Side-chain edits in a minibinder directed at CheW

The binder covers a surface of the gammaproteobacterial chemotaxis protein CheW that is made of β-strands, a short helix and neighbouring loops. Nonpolar side chains lie there among charged groups and exposed backbone. All structures are computed, and every statement about binding rests on a prediction for the interface, with no measurement behind it.

Target sequence: MNSVEAYGIGSSRDSTNQYLTFILDDEEYGIDILQVQEIRGWSKTRPIPNSPSWLKGIIDLRGSIVPIIDLRERFHIAPLEYGPNTVVIVVRFHDEKNRDQRDLGIVVDAVSEVYSVAPKSVKSAPNVGSAIDEQLIEGIAMINDKMIVLLDMDRLREGILTPGSDIARTIKQEAKA

Starting binder, 67 residues: QFFYFLPPLAGYSEERRMAIARIQAKVMVAQGLIRLSDEEIDELFRSSPSFEEAARRVERAVEEARQ

Backbone model:
Amino acid sequence: MNSVEAYGIGSSRDSTNQYLTFILDDEEYGIDILQVQEIRGWSKTRPIPNSPSWLKGIIDLRGSIVPIIDLRERFHIAPLEYGPNTVVIVVRFHDEKNRDQRDLGIVVDAVSEVYSVAPKSVKSAPNVGSAIDEQLIEGIAMINDKMIVLLDMDRLREGILTPGSDIARTIKQEAKA
Amino acid sequence: QFFYFLPPLAGYSEERRMAIARIQAKVMVAQGLIRLSDEEIDELFRSSPSFEEAARRVERAVEEARQ
């Protein structure tokens, strides 16, 4: 059995077992905190013509073009008007084939907390009757008697922004305009 | 050096800015930019009388981690 060398906290940041949680229609969801680049308030996007309604457009974030999606609409939850509680979580992905970092903004109702979740306490998702595709669910964590749905953001991105897809091409076209 | 998200928070209440900033600081801890625990971040925000003071304390923690 080979074990990874133990270093300080910095050498363990490849896996922290921490999740940033947020609220969507009074349900709590979590994503791997290591994928979170930043949290920001809602700001007006540049719309993309002929795109699905859940694709709110793109923003220029420090020279990078970042598509912004409304997670309520993507999950077929009744939309809300944006306002003072509207939050965008910028999620960063690593494309190992191209060594590119690509960001995606998700609009959520509110950020909630950061929790440490022991891997052994993560349970397989039963069919909960939600609009969320089971393939997008990494698992379920129970924290303080609350059920938190852990999302697989890599699979979410694949379903939306597959390289070469019509949506990915449309986003590139509007970034050049 | 500052919270890059601060300008987009214009028009938000101080309570909401504090809540978002606290979670952002924990993201920065996970990124290795701050050498505080999540519990120390919670105390930093709890003991700060305003968003501006909390932001200054976080900025100081970031600078100290660079040393």

The binder's first helix lies across CheW Leu20, Ile33, Val36, Ile39, Val111 and Glu113, while the preceding loop reaches CheW Arg40 and Pro84. Each variant is made from and compared with the template, the leading design at that point. Edits always refer to the binder, and target residues are marked CheW.

1. Phe5Leu/Arg16Leu/Lys26Arg/Ala30Glu scores below the template. The binder adopts a different pose, in which Leu16 lies against CheW Val111, Ser112 and Glu113, whereas Arg16 hydrogen-bonds to CheW Asn85. Leu5 loses the phenylalanine's contacts with CheW Ile39 and Arg40, and Arg26 does not reproduce the lysine's salt bridge to CheW Glu113. A new salt bridge from Glu30 to CheW Arg62 apparently fails to compensate.

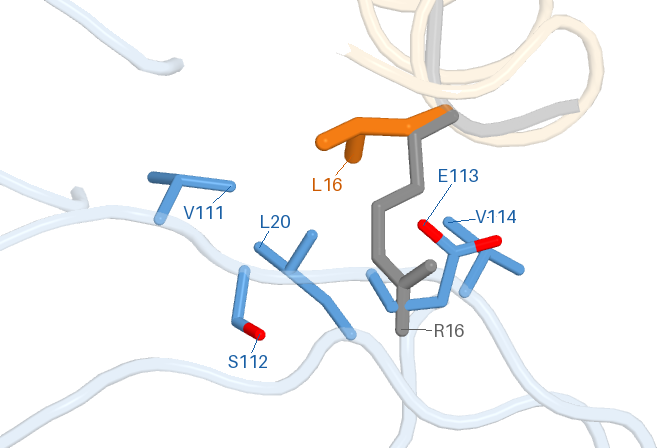
Arg16Leu near CheW Val111, Ser112 and Glu113, with the old binder laid onto the new pose; in close-ups, old side chains are gray, new ones orange and target residues blue. Only one of the repeated predictions is pictured each time, with dashes for its possible hydrogen bonds; some don't hold up in repeat predictions, and the text doesn't count them.

2. With Gln24Met, predicted affinity falls. Methionine touches CheW Glu38 and Ile39 but cannot make the glutamine's hydrogen bond to the CheW Ile39 backbone. That loss may matter in this template, despite added contacts from the binder's loop.

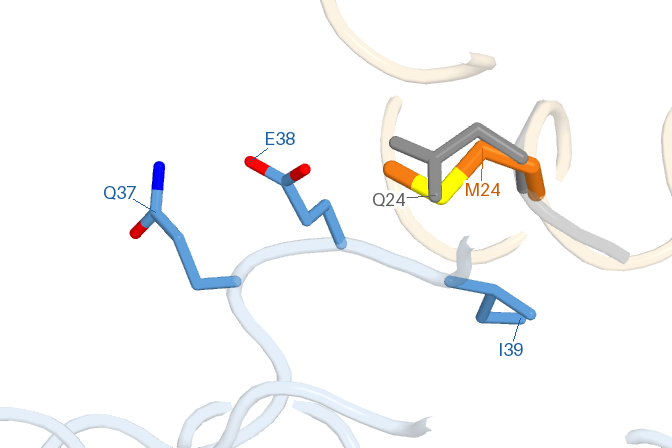
Gln24Met beside CheW Gln37, Glu38 and Ile39.

3. Pro8Met/Lys26Phe/Ala30Glu/Asp38Glu is far less likely to bind, by the model. No reliable placement emerges, so only the old contacts offer clues. Phenylalanine cannot replace the Lys26 salt bridge to CheW Glu113, and glutamate brings a charge where Ala30 meets nonpolar CheW Ile33. The contacts of Pro8 with CheW Arg40 and Asp38 with CheW Gln18 may also be disturbed.

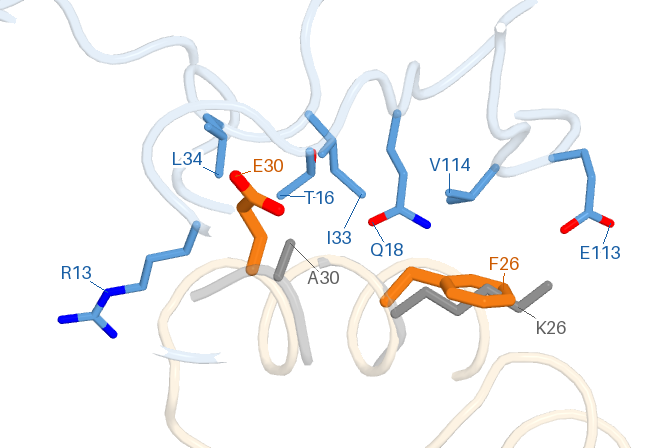
Ala30Glu and Lys26Phe, laid onto the earlier design's pose, with CheW Ile33, Leu34, Glu113 and Val114.

4. Tyr12Asp/Lys26Val/Gln31Leu/Asp38Ser scores far below the template. The model cannot settle on a complex. In the template, Tyr12 hydrogen-bonds to the backbone of CheW Trp42 and Thr86, and Gln31 to that of CheW Val36 and Gln37. Removing these side chains together with the Lys26 charge may cost too many polar links, though no single edit can be blamed.

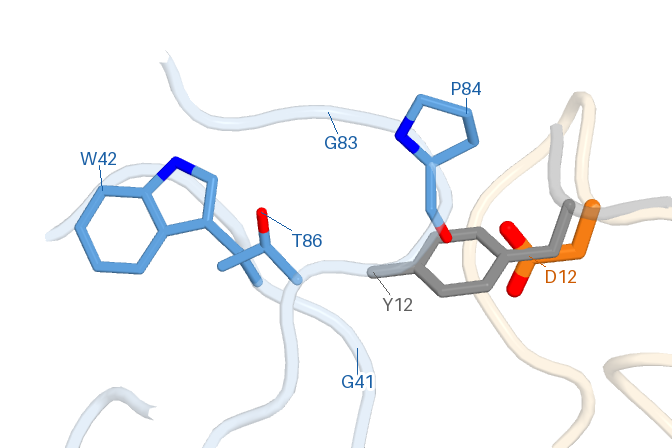
Tyr12Asp among CheW Gly41, Trp42, Pro84 and Thr86.

5. Under Pro8Asn/Arg22Glu/Val27Ile/Ala30Asn, the modelled interface deteriorates sharply. The pose shifts, and both Glu22 and the unedited Lys26 end up without a salt bridge to CheW Glu113, plausibly because glutamate repels glutamate. Asn8 leaves CheW Arg40, Asn30 moves from CheW Ile33 to Leu34, and Ile27 adds a contact with CheW Ile39.

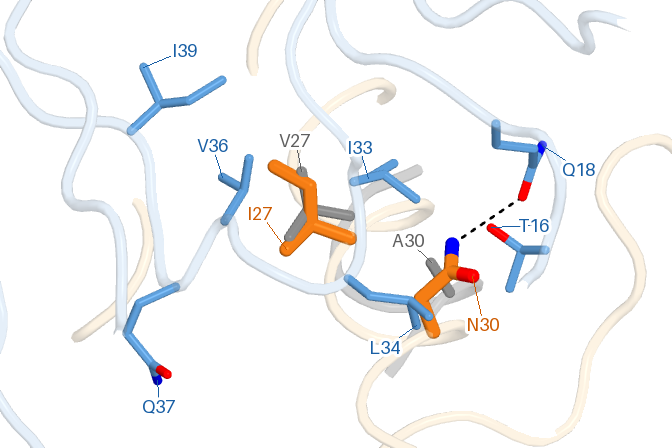
Val27Ile and Ala30Asn near CheW Ile33, Leu34, Val36 and Ile39.

6. With Tyr12Met, predicted affinity rises, and the variant becomes the template. Methionine gives up the tyrosine's backbone hydrogen bonds and its contacts with CheW Gly41 and Pro84, resting against CheW Asn85 instead. Arg16 trades its hydrogen bond to CheW Asn85 for one to the CheW Asp109 backbone. A flexible, nonpolar side chain may fit this loop more easily, but the contacts alone do not explain the gain.

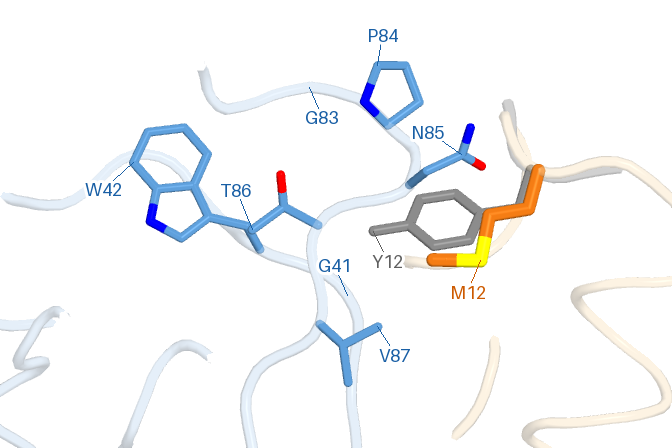
Tyr12Met with CheW Gly41, Trp42, Pro84, Asn85 and Thr86.

7. Gln24Met, now alongside Met12, scores about level with the template and is not kept. The hydrogen bond to CheW Ile39 is again lost, but Pro8 forms a backbone hydrogen bond with CheW Gly41, and Met12 and Arg16 reach CheW Val87. These gains may offset the loss. The contrast with variant 2 suggests that the cost of this edit depends on residue 12.

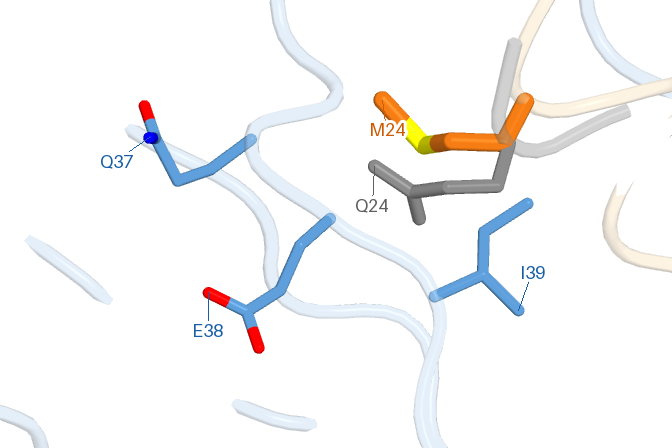
Gln24Met with CheW Gln37, Glu38 and Ile39.

8. Ala21Gly leaves predicted affinity essentially unchanged. Neither residue makes lasting contact with CheW, and glycine's usual cost to a helix is not evident here. The template keeps alanine.

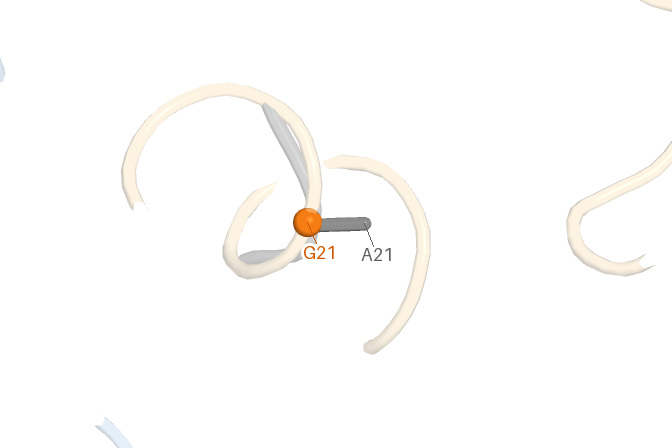
Ala21Gly, with no target residue near enough to draw.

9. Arg22Asn is less likely to bind, by the model. The short, neutral asparagine loses the salt bridge to CheW Glu113, and Ile23 also loses touch with that residue. Binder Asp42 no longer lies near the same glutamate, but any relief of repulsion seems insufficient. This single edit supports a role for the long, positive side chain at position 22.

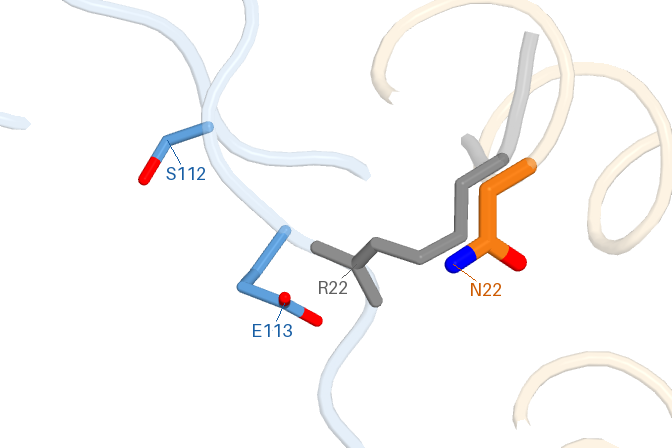
Arg22Asn beside CheW Ser112 and Glu113.

10. Met12Lys makes the modelled interface deteriorate severely. The methionine lies against CheW Asn85, whereas the lysine variant has no dependable placement. The two side chains are similar in length, so the charge is the likely problem, which would also fit the result with Asp12 in variant 4.

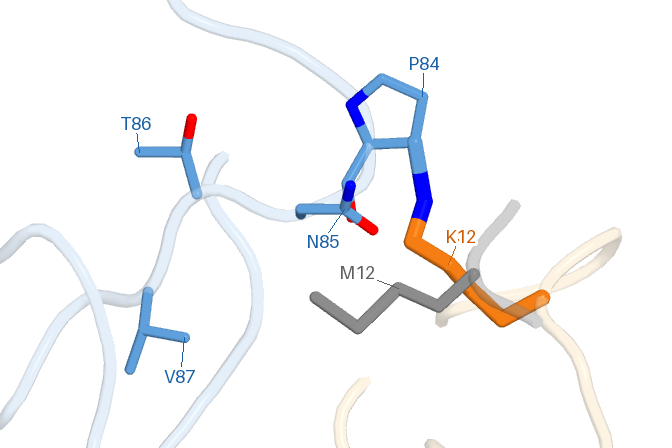
Met12Lys near CheW Pro84, Asn85, Thr86 and Val87.

11. Ala19Leu/Ile23Leu/Gln24Met/Asp38Asn scores above the template and replaces it. Leu19 reaches CheW Val111, which alanine does not. Leu23 retains CheW Leu20, Val111 and Glu113 but lets go of CheW Ile39. Met24 stays against CheW Glu38 without the backbone hydrogen bond, and Asn38 keeps the bond to CheW Gln18 while shedding a negative charge. Arg16 loses its bond to CheW Asp109. Fuller burial of CheW Val111 is a plausible benefit, but the credit belongs to the set as a whole.

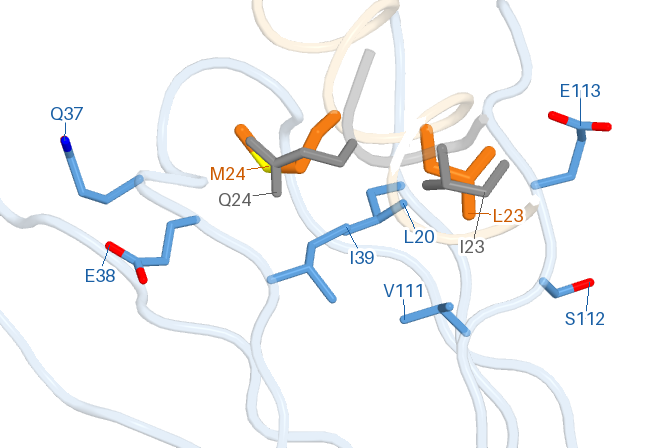
Ile23Leu and Gln24Met with CheW Leu20, Glu38, Ile39, Val111 and Glu113.

12. Leu9Phe is about as likely to bind as the template, by the model. Leucine only grazes CheW Arg40 and Gly41, and phenylalanine only the latter, so the ring seems to find little to cover. Leucine stays.

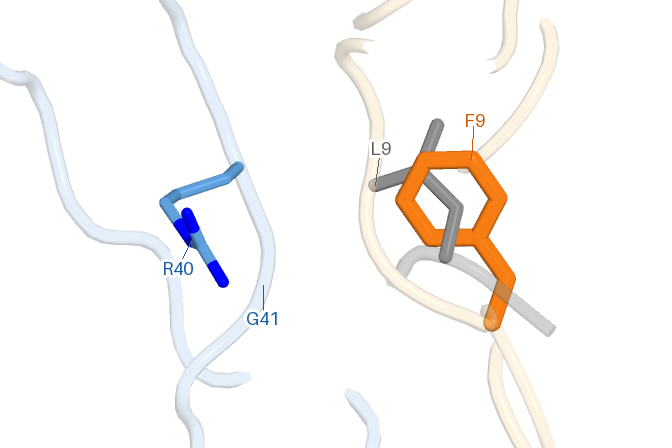
Leu9Phe beside CheW Arg40 and Gly41.

13. For Tyr4Asn/Leu23Phe/Ala30Leu/Arg35Asn, predicted affinity falls steeply. The binder cannot be placed with confidence. Tyr4 and Arg35 have little or no contact in the template, so suspicion rests on the enlarged residues: Phe23 may crowd CheW Leu20 and Val111, and Leu30 may crowd CheW Ile33.

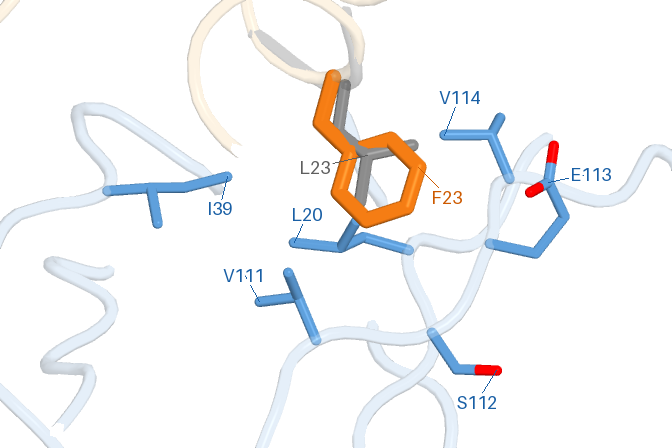
Leu23Phe among CheW Leu20, Ile39, Val111 and Glu113.

14. Ile20Met/Leu23Tyr/Lys26Glu/Val29Gly scores far below the template. No convincing complex forms. Tyrosine brings a ring and a hydroxyl to the largely nonpolar site of Leu23, and Glu26 puts a like charge where lysine pairs with CheW Glu113. Met20 may also disturb the contact with CheW Ile39, while Gly29, away from the interface, could loosen the helix.

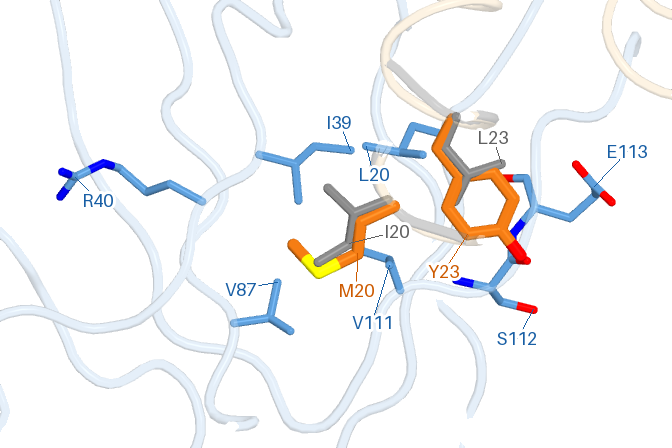
Leu23Tyr and Ile20Met, laid onto the earlier design's pose, with CheW Leu20, Ile39, Val111 and Glu113.

15. With Val27Ile, the modelled interface holds steady. Isoleucine keeps the contacts with CheW Ile33 and Val36 and adds CheW Ile39, with no clear benefit, so valine remains. This tolerance suggests that the other edits drive the decline in variant 5.

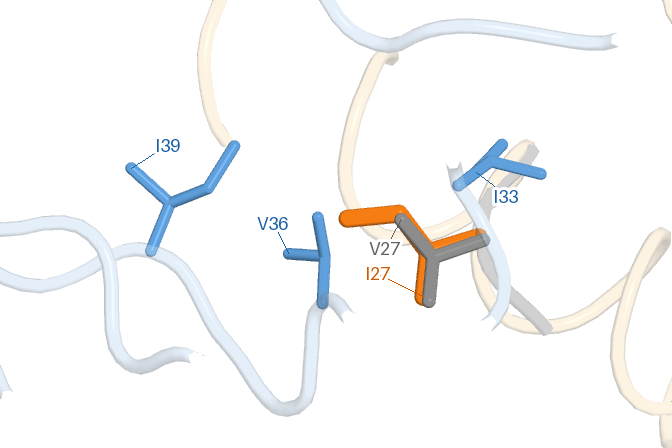
Val27Ile against CheW Ile33, Val36 and Ile39.

16. Val62Ile scores much the same as the template and is not adopted. The position lies in the third helix, out of contact with CheW. The hydrogen bond from Gln31 to the CheW Val36 backbone disappears without evident cost, so it may be dispensable.

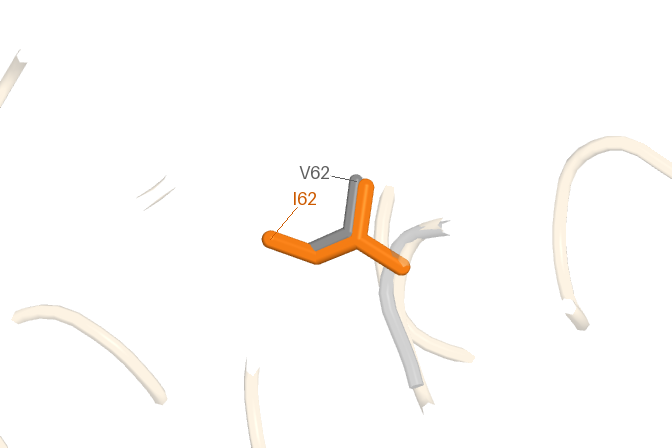
Val62Ile, with no target residue within drawing range.

17. Leu9Glu/Arg22Lys/Leu23Trp/Gln31Glu is much less likely to bind, by the model. Its position on CheW is unresolved. Tryptophan may be too large for the space by CheW Leu20 and Val111, although, like the other aromatics at 23, it is never tested alone. Glu31 cannot donate the glutamine's hydrogen bond, Lys22 keeps the charge with a shorter reach, and Glu9 adds a charge at the periphery.

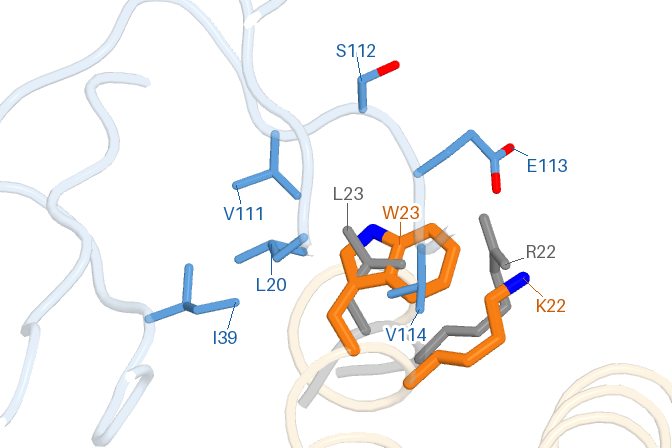
Leu23Trp and Arg22Lys near CheW Leu20, Val111, Ser112 and Glu113.

18. Phe5Tyr/Gly11Trp/Leu19His/Ile34Ser brings a large fall in predicted affinity. His19 still touches CheW Val111 and hydrogen-bonds to the CheW Ser112 backbone, but the pose shifts, breaking the bonds from Arg16 to the CheW Asn85 backbone and from Asn38 to CheW Gln18. Tyr5, Trp11 and Ser34 make little or no contact. A polar ring may suit CheW Val111 less well than leucine, though the cause of the shift is uncertain.

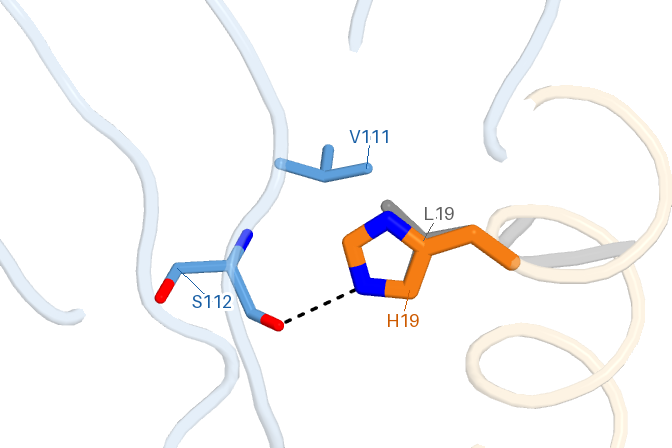
Leu19His beside CheW Val111 and Ser112.

The best design is variant 11, which carries Tyr12Met/Ala19Leu/Ile23Leu/Gln24Met/Asp38Asn. It scores far above the starting binder, and its interface is predicted with confidence.

Final binder: QFFYFLPPLAGMSEERRMLIARLMAKVMVAQGLIRLSNEEIDELFRSSPSFEEAARRVERAVEEARQ

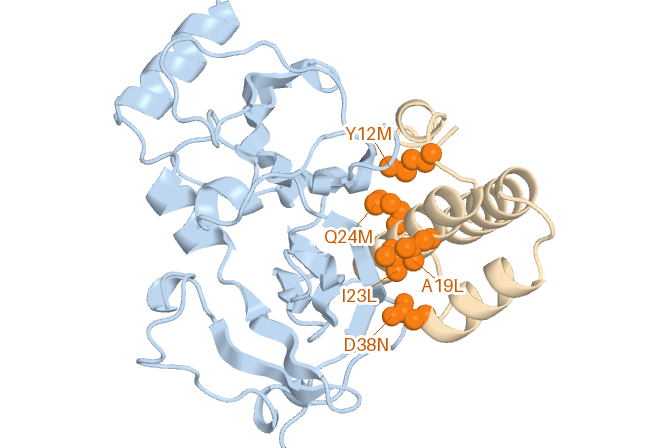
The final complex, with CheW pale blue, the binder pale orange and side chains that differ from the start as orange spheres.

The predictions favor a helix that presents aliphatic side chains to CheW: Leu19 and Leu23 over CheW Val111 and Leu20, Ile20 against CheW Ile39, and valine or isoleucine at 27 with a small Ala30 by CheW Ile33. Beside this patch, they favor Arg22 and Lys26 paired with CheW Glu113, with the evidence for Arg22 the more direct. At the edges, the preferred design has an uncharged, flexible Met12 and a hydrogen-bonding Arg16 at CheW Asn85, and Asn38 at CheW Gln18. Methionine at 24 is acceptable once Met12 is present, and the edits tested alone at 9, 21 and 62 make little difference. The predictions disfavor charge at 12 and loss of the positive charge at 22. On the weaker evidence of combined edits, they also argue against aromatics at 23, larger residues at 30 and replacement of Lys26.